# Nanobody swaps against a putative pterin-4-alpha-carbinolamine dehydratase

A helical glutamate, with a phenylalanine from another helix nearby, marks this site on a putative pterin-4-alpha-carbinolamine dehydratase from Cystobacterineae. All structures and binding effects below were computed, not measured.

Target: MAYDRTLLTPQELQSFLAAHPQWRHEGEMLRRTYEAPSFLAGIEFVRRLAQVAEAHDHHPDIDIRWRKVSLALSTHDAGGITFRDPKLAAEADRLFAEVGSSEGPKGA

Starting nanobody: QVQLVESGGALVQPGGSLRLSCAASGFNPSFDIDRWYRQAPGKEREWVAGMMWPFDIISYEDSVKGRFTISRDDARNTVYLQMNSLKPEDTAVYYCNVIFGHIYWGQGTQVTVSS

The two are predicted to dock like this:
């Protein structure tokens, strides 16, 4: 059986973006920038995300600039966006919410 | 291993309705995404409707919007396509497609819309 390399249709992609307005479709990738409450919270977010990425064998591009973490997702061997991309995007959003809720108003 | 069986295809008059079913069997968890495709003779297979299950996000090809409804019965592991206001151009073999780590296809069910 082949792994899913089926690109999302334009309608599927637009429906995802409408439901997840913090994500953008730019340069044939899904992109989002998160601003963590501290640098260490951002690193912890990336650490948790990396574990999910390894478990699914699907990895984002990650850029970290102090408290800002930017993700870019695509399925390179499919040449675009597949279901694997919004699936990982949703996991990233969930993990970031956990990291933000565990940090107090003052960093240590 | 997952097996998909479509049913419900029939000959129907224009303006009529049909409900297609896609029953899945196997010891796998719930699907990630469910899709219906159709293929008319001599044409490429085209996407009709999809459901991204973890998000409850449903999408339709423009020509079927408002006429077709995709849905799912989790307890029966079955995906449905309710087709209303059928037109001759809806004549095709309809396939369900399920993604769960891998891509799974059914054998197809024939829908014919004719006077």
């Amino acid at each position: 059986m082949a792994y899913d390399r089926t690109l999302l249709t334009p309608q599927e992609l637009q429906s995802f973006l409408a439901a997840h307005p913090q994500w953008r479709h730019e340069g044939e990738m899904l992109r989002r920038t998160y601003e963590a409450p501290s640098f260490l919270a951002g690193i912890e977010f990336v650490r948790r995300l990396a574990q999910v990425a390894e478990a699914h064998d699907h990895h984002p591009d990650i850029d970290i600039r102090w408290r800002k973490v930017s993700l870019a997702l695509s399925t390179h061997d499919a040449g675009g966006i597949t279901f694997r991309d919004p699936k990982l995007a949703a996991e990233a959003d969930r993990l970031f919410a956990e990291v933000g809720s565990s940090e107090g108003p003052k960093g240590a | 291993q997952v097996q998909l069986v479509e049913s419900g295809g029939a000959l129907v008059q224009p303006g009529g309705s049909l409900r297609l079913s896609c029953a899945a069997s196997g010891f796998n968890p719930s699907f990630d995404i469910d899709r219906w495709y159709r293929q008319a003779p001599g044409k490429e297979r085209e996407w009709v409707a999809g459901m991204m299950w973890p998000f409850d996000i449903i999408s339709y090809e423009d020509s079927v919007k408002g006429r077709f409804t995709i849905s799912r019965d989790d307890a029966r592991n079955t995906v449905y396509l309710q087709m209303n206001s059928l037109k001759p151009e809806d004549t095709a073999v309809y396939y369900c497609n399920v993604i769960f780590g891998h891509i799974y296809w059914g054998q197809g069910t024939q829908v014919t819309v004719s006077s």

Numbering is sequential along each chain. Every swap was in the nanobody, and each mutant was built on and compared with the template, the best design so far.

## 1. R35→H, M52→A, I99→N

R35 formed a salt bridge with target E12, M52 lay against target E12 and F83, and I99 met target D4. The mutant was computed to be unfavorable. It had no reliable pose, perhaps because both charge pairing and nonpolar bulk were removed around E12.

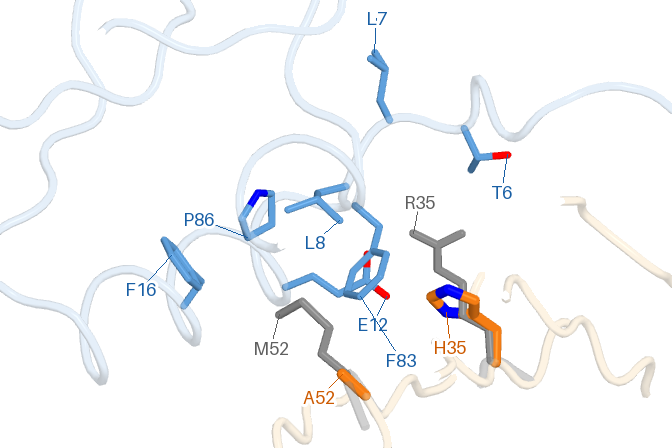
R35→H and M52→A overlaid on the template's pose near target E12 and F83, with old side chains gray, new ones orange and target residues blue. Dashes in these pictures mark polar contacts in a single prediction; only those that persist from model to model count as bonds in the text.

## 2. I33→F, I57→W, I99→K

I33 touched target F83, I57 covered target S15, F16 and A19, and I99 contacted target D4. This combination was computed to be unfavorable. Its placement was uncertain; two larger aromatics may have crowded the helices.

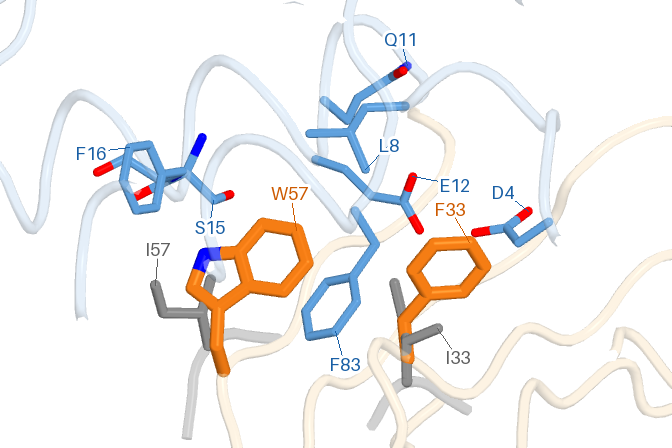
I57→W and I33→F overlaid on the template's pose near target F16 and F83.

## 3. D32→S, R35→T

D32 rested on target F83 and paired with target K87, while R35 paired with target E12. The computed effect was unfavorable. No dependable pose emerged, plausibly because neutral side chains could make neither salt bridge.

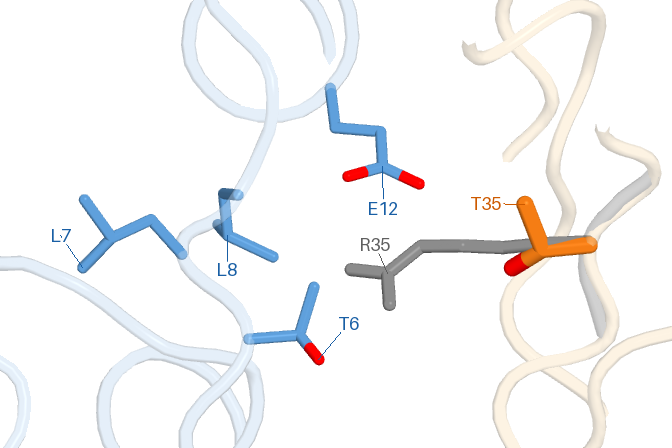
R35→T overlaid on the template's pose near target E12.

## 4. G50→Q, Y104→F

G50 grazed target E12, and Y104 had no steady target contact. Together the swaps were computed to be unfavorable. The complex was poorly defined, possibly because glutamine lacked room beside E12.

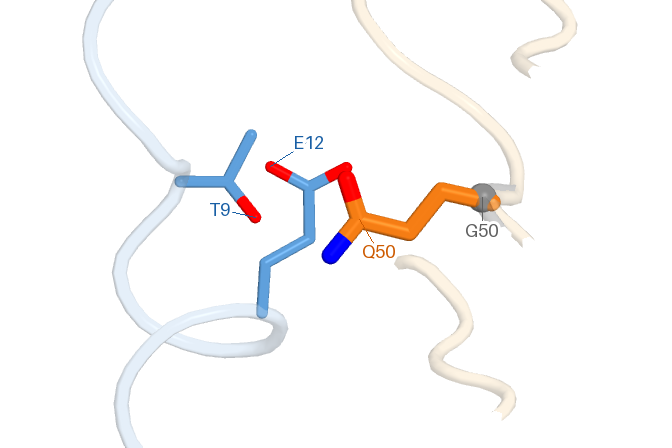
G50→Q overlaid on the template's pose near target T9 and E12.

## 5. F55→L

F55 in CDR2 sat against target P86 and A90. The swap was computed to be favorable and entered the template. Leucine kept only the A90 contact, so the gain did not come from touching more residues. A smaller nonpolar side chain may have fitted this helix more comfortably.

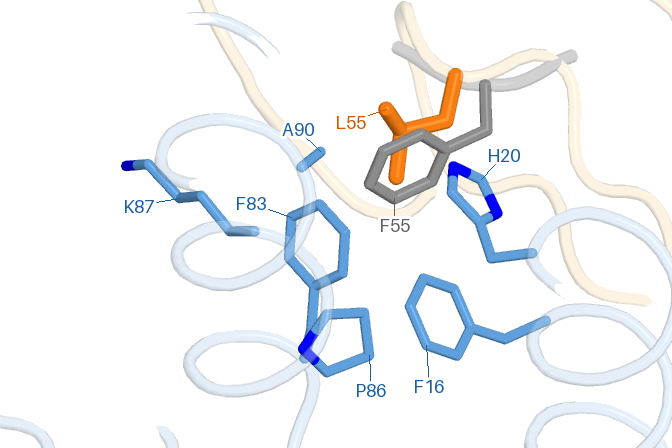
F55→L near target P86 and A90.

## 6. I103→E

I103 in CDR3 leaned on target D4. The change was computed to be roughly neutral and was not kept. The glutamate only brushed target T6. R35 gained a hydrogen bond to the target L7 backbone and L55 reached target F83, while W47 lost its hydrogen bond to target E12; these shifts may have canceled out.

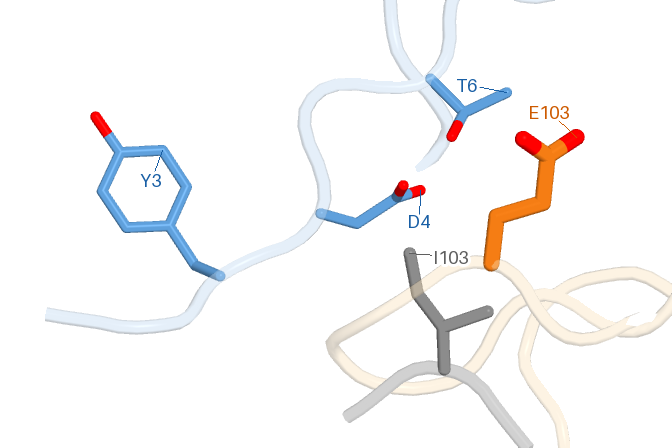
I103→E near target D4 and T6.

## 7. G101→R, H102→R

G101 lightly touched target A2, Y3 and D4, and H102 hydrogen-bonded to the target A2 backbone. The computed effect was probably unfavorable. R101 skimmed target Y3, and R102 touched A2 without the hydrogen bond. Neither formed a salt bridge, which may have left that loss uncompensated.

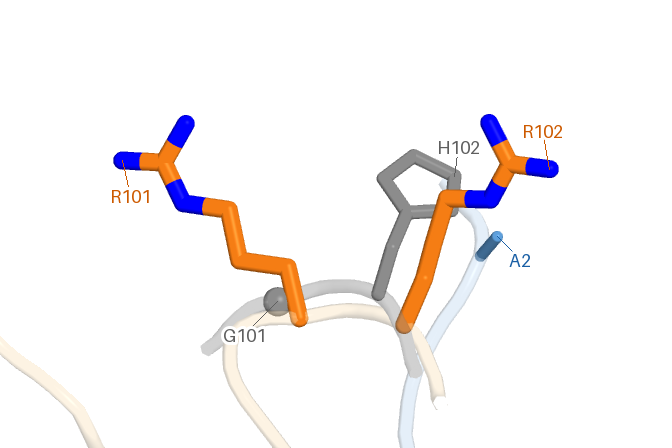
G101→R and H102→R near target A2.

## 8. D32→G, R35→L, L55→T

D32 by now only grazed target F83, R35 paired with target E12, and L55 touched target A90. The trio was computed to be strongly unfavorable. It could not be placed reliably. Leucine cannot balance E12's charge, though the other swaps may also have contributed.

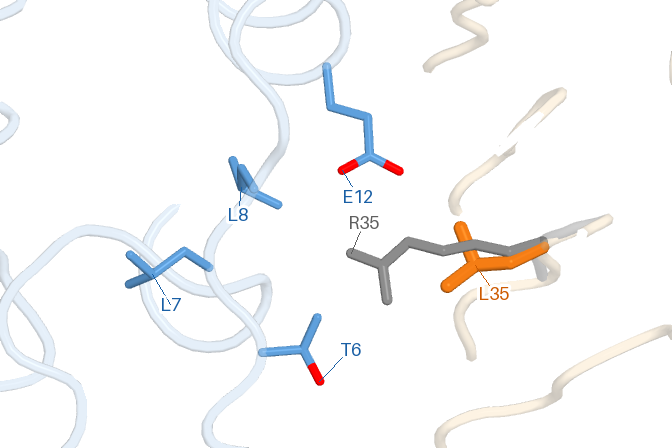
R35→L overlaid on the template's pose near target E12.

## 9. R35→T, H102→E

R35 bridged to target E12, and H102 bonded to the target A2 backbone. This pair was computed to be highly unfavorable. The pose was again uncertain, as with every earlier replacement of R35, pointing to that salt bridge as an anchor.

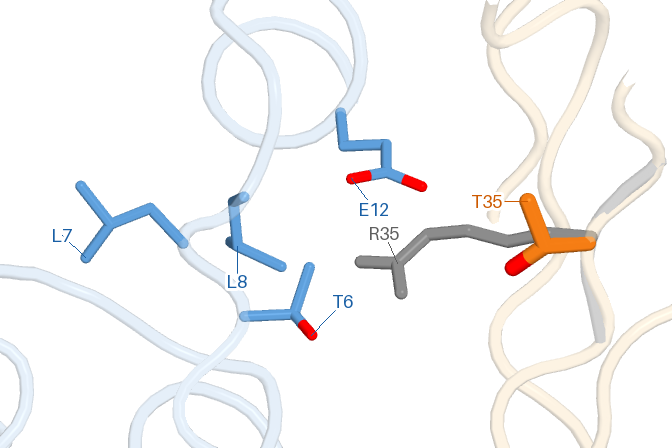
R35→T overlaid on the template's pose near target L7 and E12.

## 10. I33→E, M52→V, I57→V

I33 met target F83; M52 touched target L8, E12, F83 and P86; and I57 spanned target S15, F16 and A19. The computed result was strongly unfavorable. No trustworthy pose remained. Shorter side chains and a new charge probably suited this largely nonpolar patch poorly.

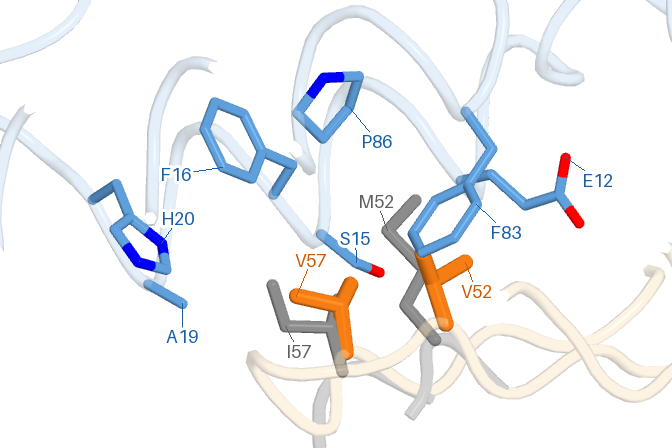
M52→V and I57→V overlaid on the template's pose near target F16, F83 and P86.

## 11. I33→L, D56→G, F100→S

I33 contacted target F83, whereas D56 and F100 had no steady target contacts. The mutant was computed to be strongly favorable and became the template. L33 touched both E12 and F83 on the target, and R35 gained a hydrogen bond to the target L7 backbone. G56 and S100 stayed off the target. Leucine's shape or altered loop geometry could have helped, but no swap was tested alone.

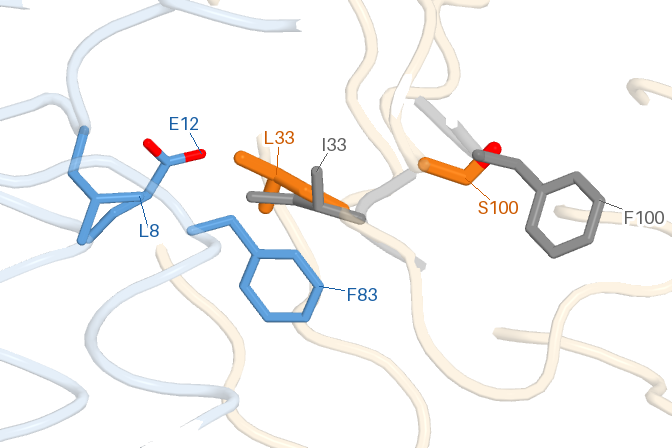
I33→L and F100→S, with target L8, E12 and F83.

## 12. R35→N, L55→F

R35 held target E12 and the L7 backbone, and L55 met target A90. These swaps were computed to be very unfavorable. The pose became unreliable. Asparagine is short and uncharged, so it probably could not replace arginine, and phenylalanine had already fared worse than leucine at 55.

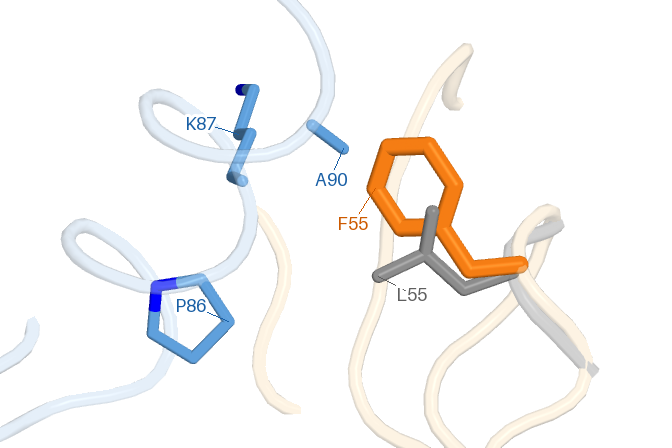
L55→F overlaid on the template's pose near target P86 and A90.

## 13. L33→F, I58→K, I99→L

L33 touched target E12 and F83, I58's backbone hydrogen-bonded to target S15, and I99 met target D4 and T6. The set was computed to be unfavorable. F33 added target L8, L99 traded T6 for F83, and L55 reached target P86. However, K58 only brushed S15, S59 lost its bond to the target Q11 backbone, and F31 left F83. The lost hydrogen bonds may have outweighed the new contacts.

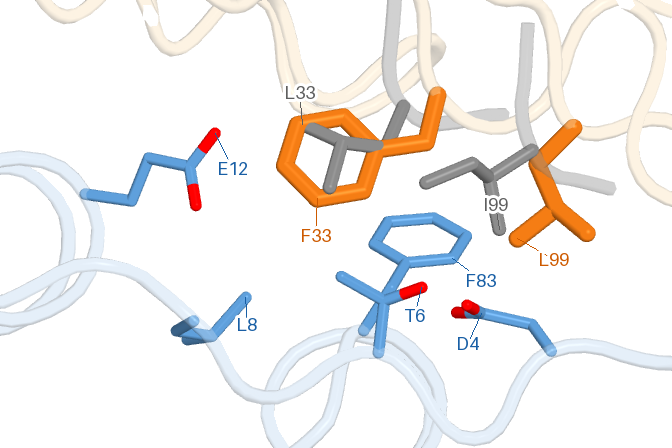
L33→F and I99→L near target D4, L8 and F83.

## 14. S59→F

S59 nestled against target Q11 and E12, hydrogen-bonding to target S15 and the Q11 backbone. On its own, this swap was computed to be strongly unfavorable. It left no credible pose. Phenylalanine lacks the hydroxyl and was probably too bulky here.

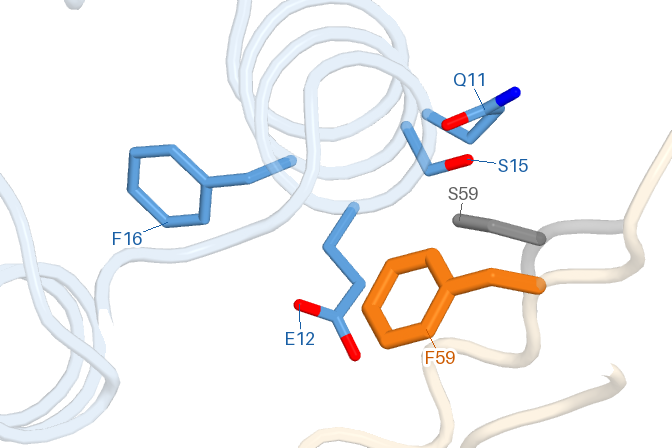
S59→F near target Q11, E12 and S15.

## 15. F31→P, I99→H

F31 lay against target F83 and K87, and I99 against target D4 and T6. The pair was computed to be favorable, and both swaps were kept. H99 retained those contacts and added a hydrogen bond to D4. P31 made no steady contact, but D32 settled against F83 and regained its K87 salt bridge. P54 also reached K87, while I57 lost target A19. The new hydrogen bond, a reshaped CDR1, or both may have been responsible.

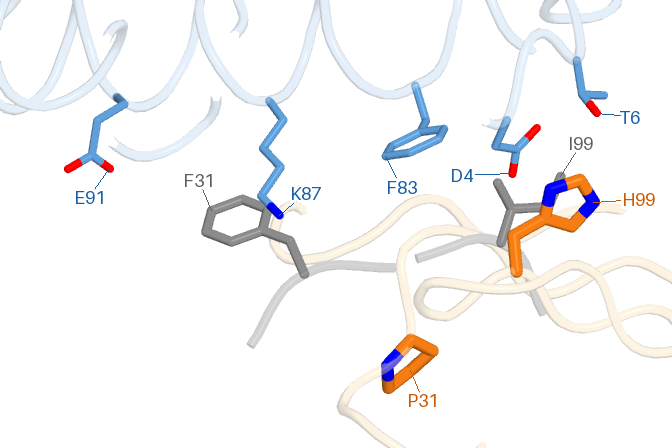
I99→H and F31→P near target D4, T6, F83 and K87.

## 16. D32→E, R35→F

D32 touched target F83 and paired with K87; R35 engaged target E12 and the L7 backbone. The computed effect was heavily unfavorable. Placement was unreliable, plausibly because an aromatic ring could supply neither of arginine's polar interactions.

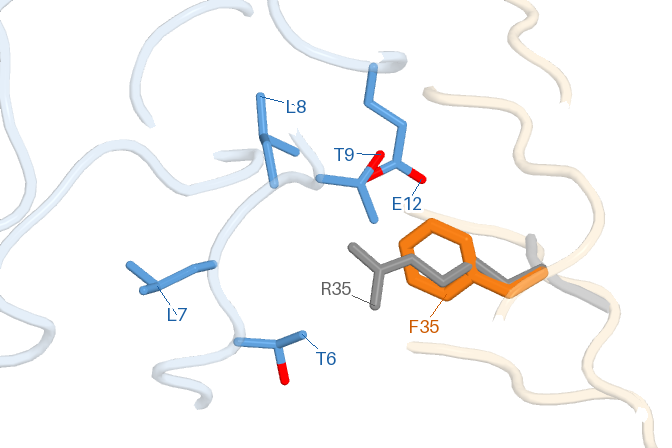
R35→F overlaid on the template's pose near target L7 and E12.

## 17. D32→E, L33→H

D32 contacted target F83 and K87, and L33 now only skimmed target E12. This mutant was computed to be strongly unfavorable. E32 kept the salt bridge, H33 bonded to E12 and touched F83, and R35 and I57 reached target T6 and A19, respectively. Yet P54 lost K87, and I58 and S59 lost their hydrogen bonds to target S15 and Q11. The CDR1 changes may have displaced CDR2.

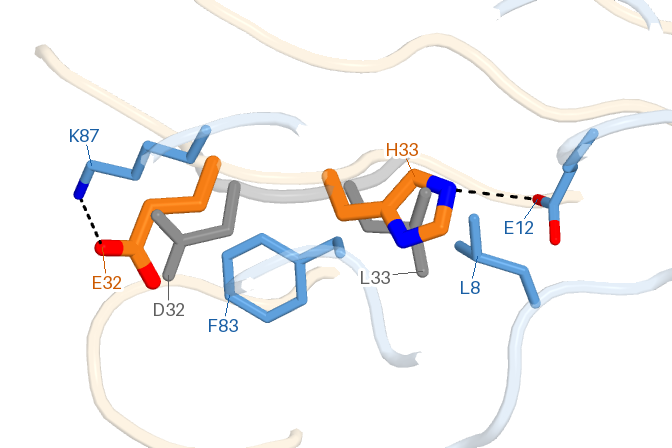
L33→H and D32→E near target E12, F83 and K87.

## The resulting design

Mutant 15 was the best overall, carrying F31→P, I33→L, F55→L, D56→G, I99→H and F100→S. It was computed to be far more favorable than the start, with a confidently predicted interface.

Final nanobody: QVQLVESGGALVQPGGSLRLSCAASGFNPSPDLDRWYRQAPGKEREWVAGMMWPLGIISYEDSVKGRFTISRDDARNTVYLQMNSLKPEDTAVYYCNVHSGHIYWGQGTQVTVSS

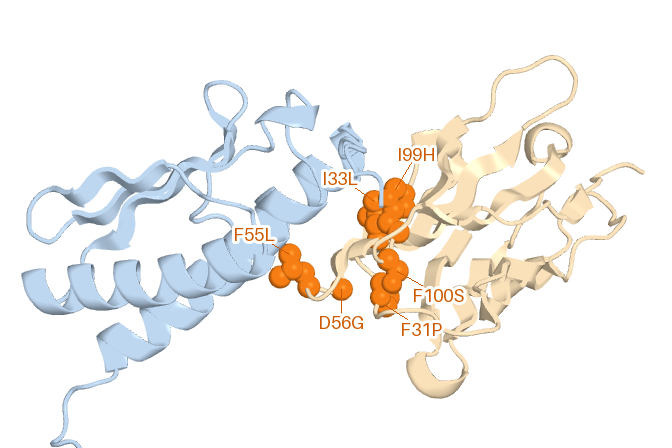
The final complex, with the target pale blue, the nanobody pale orange and changed side chains as orange spheres.

## What the target wants

The predictions favor surrounding target E12 with R35, which pairs with it and bonds to the L7 backbone, and W47, which hydrogen-bonds to it. Every mutant lacking R35 lost a reliable pose, although each carried other swaps. They also favor small, polar S59 against target Q11 and S15, supported by the I58 backbone.

Medium-sized nonpolar side chains suited the modelled helical face: M52 at target L8 and P86, L55 at F16, H20, P86 and A90, and I57 at S15 and F16. At the edges, D32 paired with target K87 and H99 bonded to target D4.

The predictions argue against replacing R35 or putting phenylalanine at 55 or 59. More tentatively, they disfavor bulk at 50, shortening 52 and 57, and aromatic or charged residues at 33, where leucine was retained. Extra contacts did not pay off in mutants that lost CDR2's hydrogen bonds.